# Designing a minibinder against a DUF2203 protein

A glutamate on one helix of the target, a DUF2203 domain-containing protein from Planctomycetota, offers a binder both a charged side chain and a backbone hydrogen-bond partner. Beside it lies a largely hydrophobic patch of leucine, isoleucine and methionine. All structures and binding effects described here are computed, and none is measured.

Target sequence: MGTNDKKVFSIEQARAMLPLLRLIVTDIALSHRELTERKSNLRRMLRRHDGKARFQIYDAEITEIQEDLKNESSHLDDYVSELEGLGVILRSAHDGIVDFPAVIDDTPAFYTWQMDQPDVVDFHWAAESTADRKPIYG

Starting binder, 66 residues: SEEEEIEELLEEIARVRGGSSRPFRQKIIYFIEQVEEAKEQNKEAYETIMKELAEALKAVLEVLRQ

This is the structural model for those sequences.
């Protein structure tokens, strides 16, 4: 059914991918934050004036802004899909958190990297969540 | 030569992934162009970045071929 076999990463493979992931995940996170902020600002502007006519935008400008945001969101979705096509999971676009499927001590797990970290230093068991991640030292 | 290796790796990744141009590949090419513009200002950083990128692309291929 799915065409992707589940990819499994060694810690060395996950770490080797970081120069590429820093480039792509940082870009995704910035785009995601910008889009989220623009959508929120537009919604607030449409619901309430900010005291001046400049925020009362007529139909043609509103439609153009909405269409631009829709197109940018679609491009971002494609970008995320392409990243995940490498076998990783983007757990949070906002925070740039990536899980790498792994097996540790014959047990399904994930190595976890966040874009502000210089290296892959955490993991969690597949039965837990990314919030339960802990140092690899283990 | 690192540039040539990276281009070969990108072509092989595209072949493994179905052979079409993708935003992912375009972003990498754009990044390389930006790094190349700064090359004259810091050759050591340029060489390090390109080596790291080549190793990352090799890791991608290894995982894709599992």
């Amino acid at each position: 059914m799915g065409t992707n076999d589940k990819k499994v990463f060694s810690i060395e493979q996950a770490r080797a991918m970081l120069p590429l992931l820093r480039l792509i995940v940082t870009d995704i996170a910035l785009s995601h934050r910008e889009l989220t902020e623009r959508k929120s600002n537009l919604r607030r502007m449409l619901r309430r004036h900010d005291g001046k006519a400049r925020f009362q935008i007529y139909d043609a400008e509103i439609t153009e802004i909405q269409e631009d945001l829709k197109n940018e969101s679609s491009h971002l979705d494609d970008y995320v899909s392409e990243l995940e096509g490498l076998g990783v999971i983007l757990r949070s676009a906002h925070d740039g958190i990536v899980d790498f499927p792994a097996v540790i001590d014959d047990t399904p797990a994930f190595y976890t990297w966040q874009m502000d970290q210089p290296d892959v230093v955490d993991f969690h068991w597949a039965a837990e969540s990314t919030a339960d991640r802990k140092p690899i030292y283990g | 030569s690192e540039e040539e290796e990276i281009e070969e790796l990108l072509e092989e990744i595209a072949r493994v992934r179905g052979g079409s141009s993708r935003p992912f590949r375009q972003k990498i090419i754009y990044f390389i162009e930006q790094v190349e513009e700064a090359k004259e200002q810091n050759k050591e950083a340029y060489e390090t970045i390109m080596k790291e990128l080549a190793e990352a692309l090799k890791a991608v291929l290894e995982v894709l071929r599992q």

The binder's helix 1 reaches that glutamate, Glu82, through Arg17. Helix 2 lays Phe24 on the target's Leu20, Ile24 and Leu86, and pairs Lys27 with the target's Asp27. Helix 3 runs from the target's Pro19 toward Lys7. Each variant is compared with the parent sequence, meaning the best design so far.

## Around the target's Ala16, Glu82 and Gln13

E55Y replaces a helix 3 glutamate that only grazes the target's Ala16. The interface is predicted to become neither stronger nor weaker. Tyrosine packs on Ala16, while elsewhere the binder's Gln66 gains contact with the target's Lys7 and Leu64 loses its backbone hydrogen bond there. These changes may offset each other, and the parent stays.

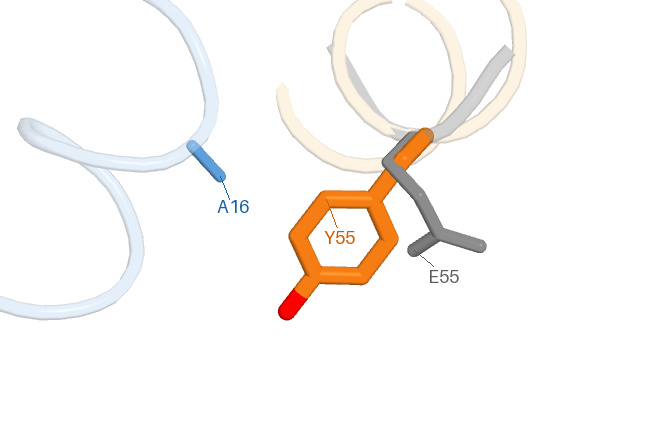
E55Y beside the target's Ala16, with the old side chain gray, the new one orange and target residues blue. Throughout, dashed lines are the polar contacts of just the one model drawn; only those that persist from model to model count as bonds in the text.

R22M replaces a helix 2 arginine that hardly meets the target's Glu82. Predicted binding rises, and this variant becomes the parent. Methionine packs on Glu82, although the binder's Arg17 stops doing so and Val60 leaves the target's Leu86. The new packing may help, but this exchange of contacts does not clearly explain the gain.

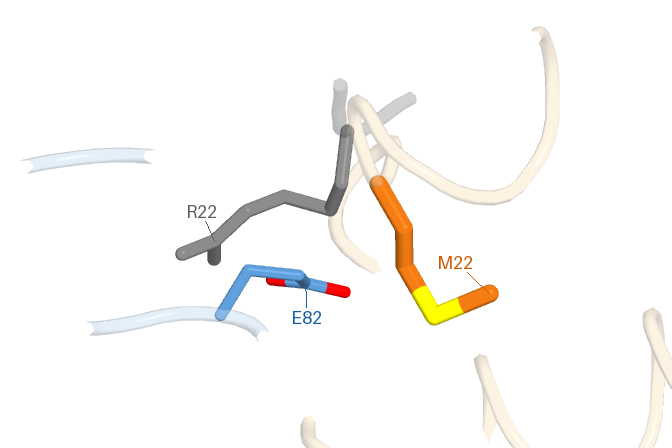
R22M beside the target's Glu82.

E62D shortens a helix 3 side chain that hydrogen-bonds to the target's Gln13. The variant is modelled to engage the target about as strongly as the parent, which is retained. Aspartate scarcely reaches Gln13, suggesting that this hydrogen bond contributes little.

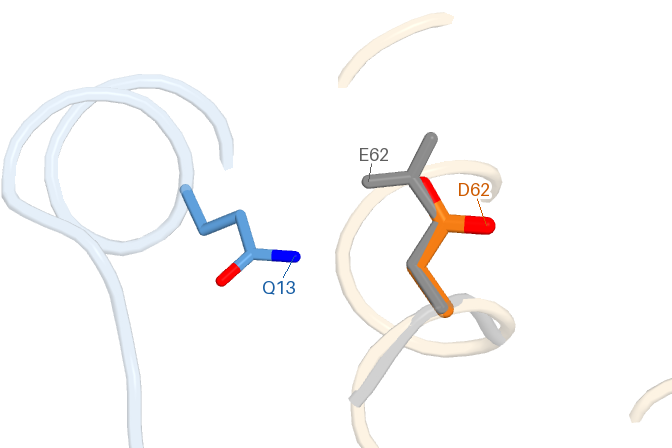
E62D beside the target's Gln13.

F31V/E52M/A59Y alters binder residues that rest on the target's Leu23 (Phe31), rest on Pro19 (Glu52), and brush Gln13, Ala16 and Met17 (Ala59). The predicted interface becomes much weaker, and the variant is discarded. No reliable pose emerges. Valine may be too small or tyrosine too bulky, but the replacements cannot be judged separately.

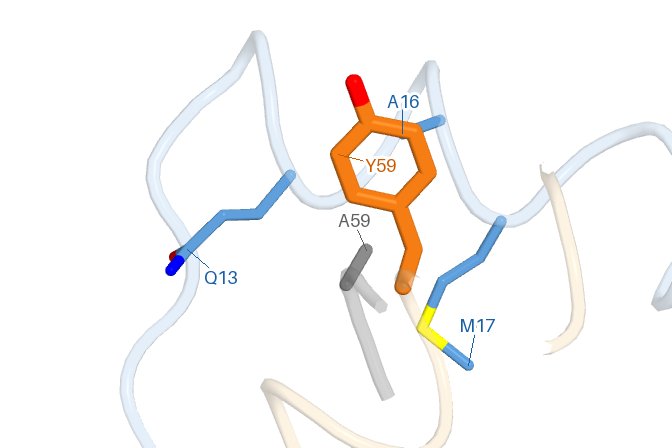
A59Y with the target's Gln13, Ala16 and Met17.

E55L returns to the binder glutamate at the edge of the target's Ala16. Computed binding stays level, leaving the parent unchanged. Leucine also makes only glancing contact, so position 55 appears peripheral: acidic, aromatic and aliphatic side chains fare alike.

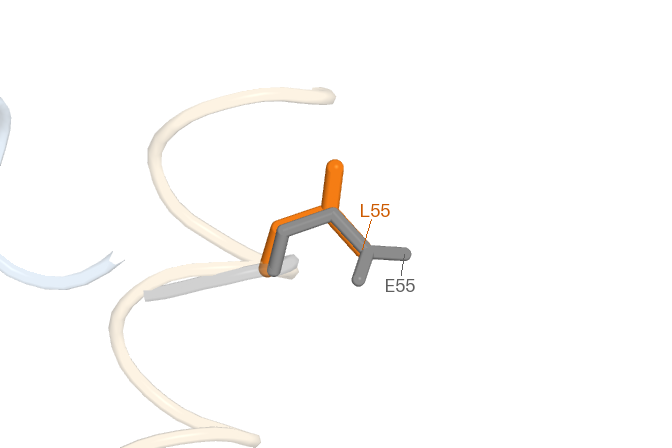
E55L, with no target residue near enough to be drawn.

## The start of helix 2 and its neighbours

P23N replaces a binder proline now in faint contact with the target's Glu82. The variant is predicted to engage the target more strongly and becomes the parent. Asn23 hydrogen-bonds to the target's His75 and Glu82, packs on Tyr79 and Glu82, and adds a backbone hydrogen bond to Glu82. The binder's Arg17 and Met22 also gain contacts with Glu82, and Lys27 with the target's Ile24. Proline lacks a backbone NH, so replacing it plausibly lets the first turn of the helix bond more fully to the glutamate.

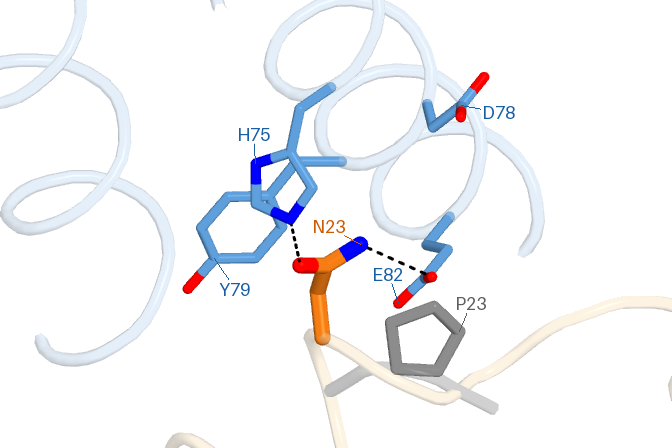
P23N with the target's His75, Asp78, Tyr79 and Glu82.

S21A/F24E/F31A replaces a loop serine that skims the target's Glu82, along with both helix 2 phenylalanines. Phe24 covers the target's Leu20, Ile24 and Leu86 and bonds to Glu82 through its backbone, while Phe31 covers Leu23. The modelled interface becomes far weaker, and the parent stays. The binder has no dependable placement. Removing both rings and bringing a charge to a hydrophobic patch is a likely cause, though no single replacement can be blamed.

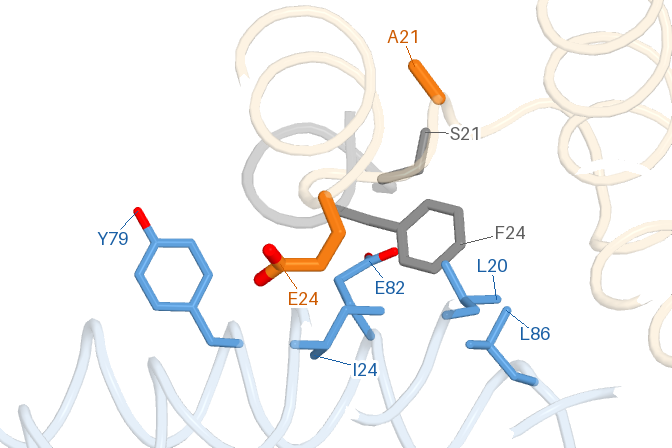
F24E and S21A with the target's Leu20, Ile24, Tyr79, Glu82 and Leu86.

M22P/F31Y/A59I changes the binder's Met22, whose backbone bonds to the target's Glu82, Phe31 on Leu23, and Ala59, which lightly touches Gln13, Ala16 and Met17. Predicted binding rises, and all three replacements enter the parent. Ile59 packs on all of those neighbours, Tyr31 keeps Leu23, and Pro22 only grazes Glu82. The binder's Ser21 now packs on Glu82, while Ala56 leaves the target's Pro19 and Val63 leaves Gln13. Isoleucine may fill space that alanine left empty, and proline suits a helix start, but the credit belongs to the combination.

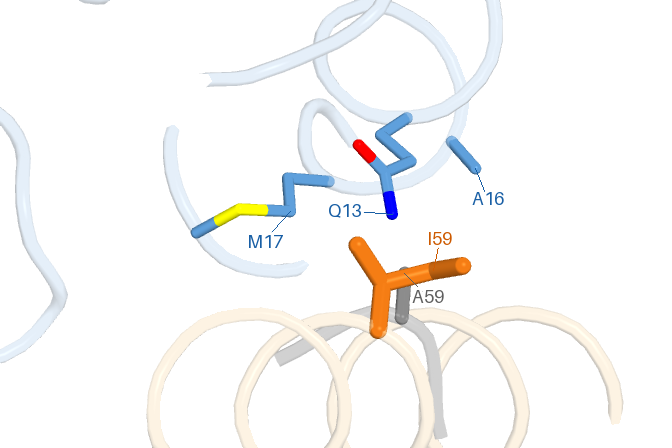
A59I with the target's Gln13, Ala16 and Met17.

S21Y enlarges the binder serine now resting on the target's Glu82. Modelled engagement is about as strong as that of the parent, which is kept. Tyrosine hardly touches Glu82, so packing from this loop position seems dispensable.

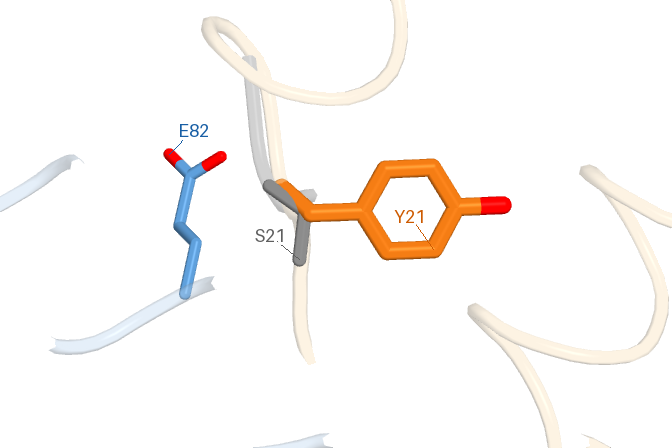
S21Y beside the target's Glu82.

## Around the target's Asp27 and Phe9

R25V/K27H/V63I involves the binder's Arg25, which has no steady target contact, Lys27, and Val63. Lys27 packs on the target's Leu23, Ile24 and Asp27 and forms a salt bridge with Asp27, while Val63 rests on Lys7 and Phe9. The interface is predicted to become weaker, so the parent stands. His27 keeps Leu23 and Asp27 and hydrogen-bonds to the target's Tyr79, but loses the salt bridge and Ile24. Ile63 adds Leu86, and Val25 stays clear of the target. The binder's Arg17, Ser21 and Phe24 lose packing on Gly85, Glu82 and Leu20, respectively. The missing charge pair is one possible cause.

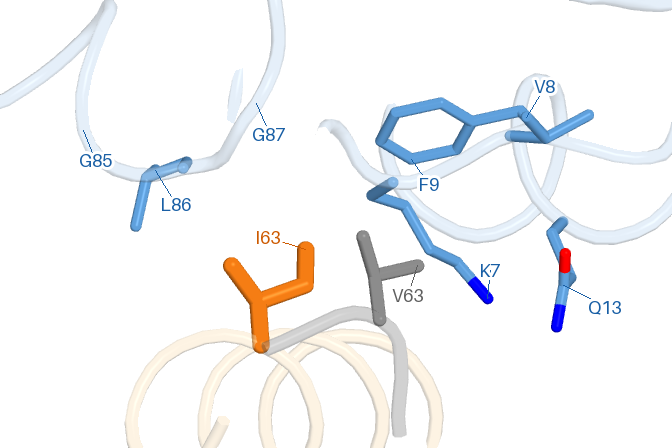
V63I with the target's Lys7, Val8, Phe9, Gln13, Gly85, Leu86 and Gly87.

R17K/F24A/K27H alters the binder's Arg17, which bonds to the backbone of the target's Glu82 and packs on Gly85, together with Phe24 on the hydrophobic patch and Lys27 at Asp27. Computed binding drops sharply, and the variant is set aside. Lys17 bonds to the Gly85 backbone instead. Ala24 packs only on Glu82, and His27 moves to Tyr79 and Glu82. The binder's Ser21 and Asn23 lose contacts, although Ala56 gains the target's Leu20. Losing both the ring and the salt bridge probably costs more than these shifts recover.

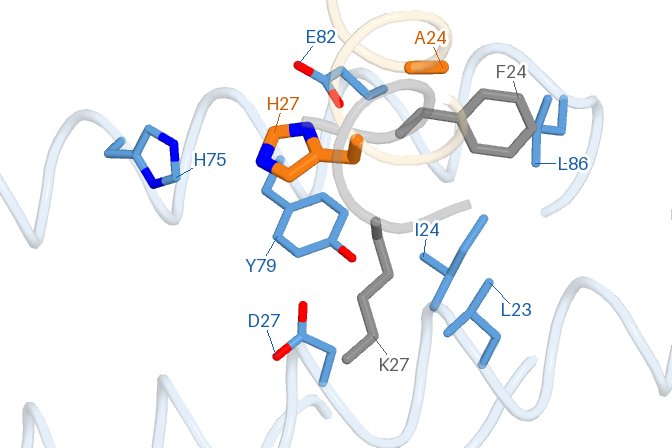
K27H and F24A with the target's Leu23, Ile24, Asp27, His75, Tyr79, Glu82 and Leu86.

K27H alone replaces the binder lysine that crosses the target's Leu23 and Ile24 to pair with Asp27. This variant is predicted to engage the target far less strongly, and lysine stays. Histidine packs on and hydrogen-bonds to the target's Asp27 and Tyr79, and the binder's Leu64 gains Leu86, but the salt bridge and the Leu23 and Ile24 contacts disappear. Shorter and mostly neutral, histidine apparently cannot match lysine's flexible hydrocarbon stem and charged tip.

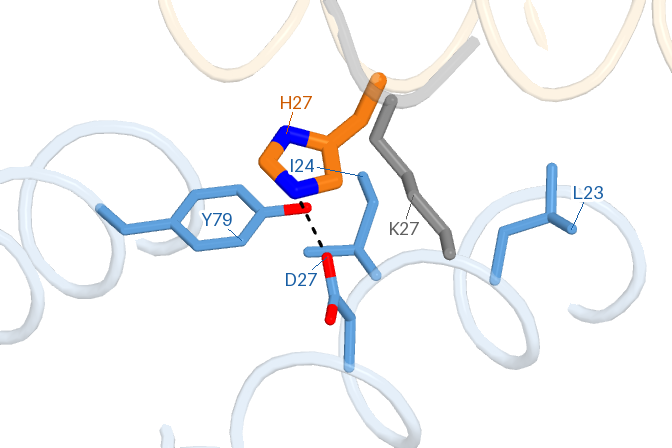
K27H with the target's Leu23, Ile24, Asp27 and Tyr79.

V63I alone adds a carbon to the binder valine on the target's Lys7 and Phe9. The predicted interface becomes neither stronger nor weaker, and valine is kept. Isoleucine touches the same residues, so it is an unlikely cause of the loss in R25V/K27H/V63I.

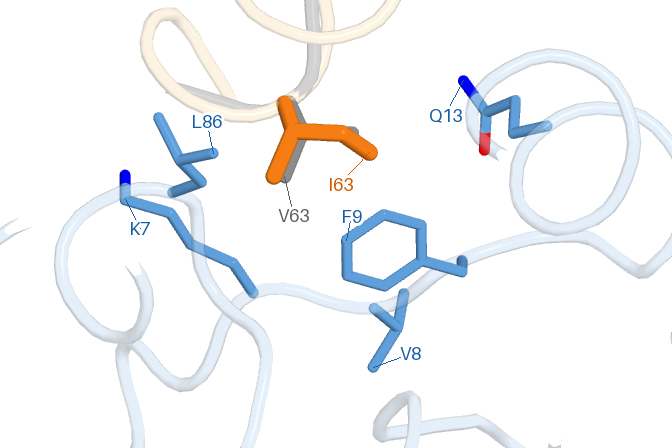
V63I with the target's Lys7, Val8, Phe9, Gln13 and Leu86.

## The target's Met17 to Leu20, and the Glu82 side

P22L/E52L/A56L puts leucine in place of the binder's Pro22, just touching the target's Glu82, Glu52 on Pro19, and Ala56 on Met17. Predicted binding drops steeply, and the parent remains. No trustworthy pose is found. Leucine may crowd the space that Ala56 occupies, although that replacement is not isolated.

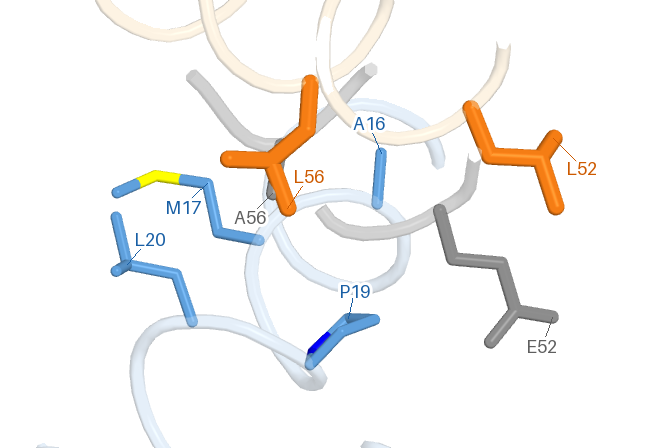
A56L and E52L with the target's Ala16, Met17, Pro19 and Leu20.

S21H/N23H/F24W changes the binder's Ser21 on the target's Glu82, Asn23 on Tyr79 and Glu82, and Phe24 on Leu20, Ile24 and Leu86. The variant is modelled to bind about as strongly as the parent and is not adopted. Trp24 covers the same patch but loses the backbone bond to Glu82. His23 keeps Tyr79 and its backbone bond without asparagine's side-chain bond, and His21 makes no steady contact. The binder's Arg17 trades Gly85 packing for a salt bridge with Glu82, and Leu53 gains the target's Pro19, while Lys27 loses Ile24 and Ala56 loses Met17. Gains and losses may balance.

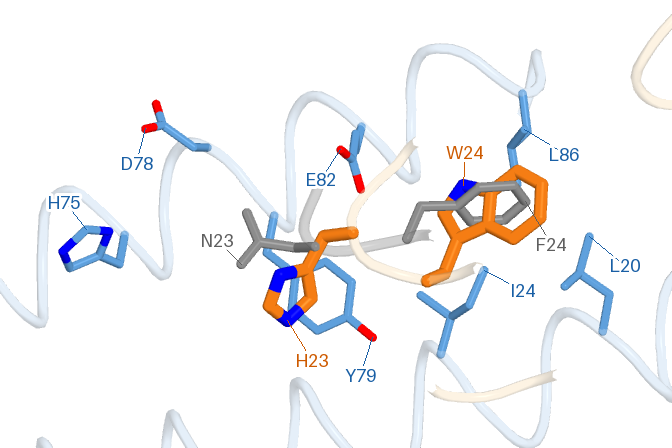
F24W and N23H with the target's Leu20, Ile24, His75, Asp78, Tyr79, Glu82 and Leu86.

P22R/L53N/A56E replaces the binder's Pro22 and Leu53, which only brush the target's Glu82 and Leu20, respectively, and Ala56 on Met17. The computed interface becomes much weaker, and the variant is dropped. Its placement is too uncertain to assign contacts. Polar side chains may suit this hydrophobic stretch poorly, and losing Leu53 could also loosen the binder's own fold.

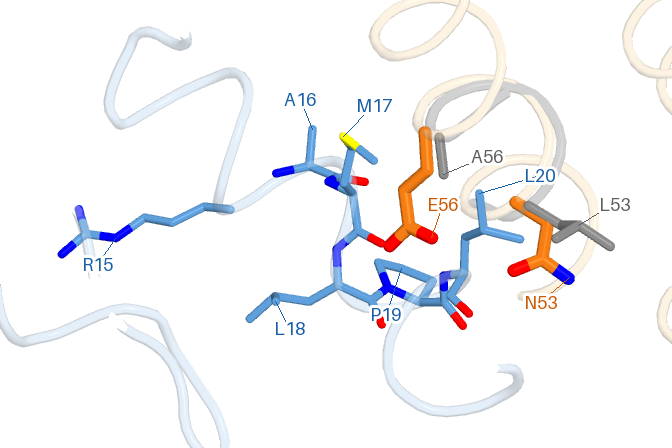
A56E and L53N, laid onto the parent's pose, with the target's Arg15, Ala16, Met17, Leu18, Pro19 and Leu20.

## What the target wants from a binder

The best design overall carries R22P/P23N/F31Y/A59I relative to the start. It is predicted to bind far better, with a confidently modelled interface.

Final binder: SEEEEIEELLEEIARVRGGSSPNFRQKIIYYIEQVEEAKEQNKEAYETIMKELAEALKIVLEVLRQ

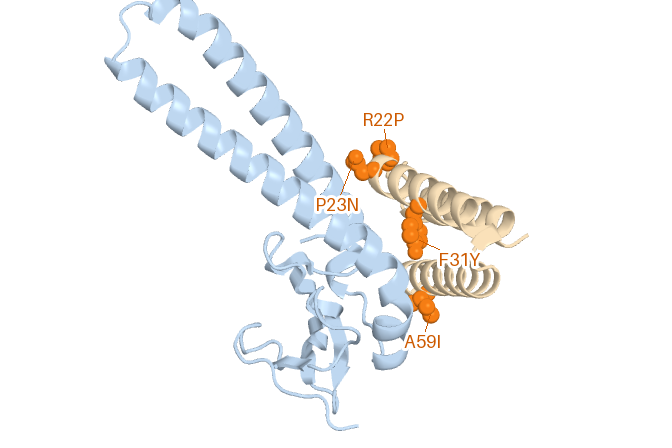
The whole final complex, with the target pale blue, the binder pale orange and side chains that differ from the start as orange spheres.

On helix 2, the predictions favor lysine at binder position 27, crossing the target's Leu23 and Ile24 to pair with Asp27. They favor asparagine over proline at 23, where a free backbone NH can meet the target's Glu82. Aromatic rings appear to suit position 24, over Leu20, Ile24 and Leu86, and position 31, over Leu23, though this evidence comes from combined replacements.

On helix 3, the favored design has isoleucine at 59 against the target's Gln13, Ala16 and Met17, a small alanine at 56, and valine at 63, where isoleucine does equally well. Positions 21, 55 and 62 tolerate the individual replacements tried without predicted gain.

The clearest thing to avoid is histidine at 27. Variants that remove the ring at 24 or 31, or put a larger or charged residue at 56, also have much weaker predicted binding, though always with other changes present.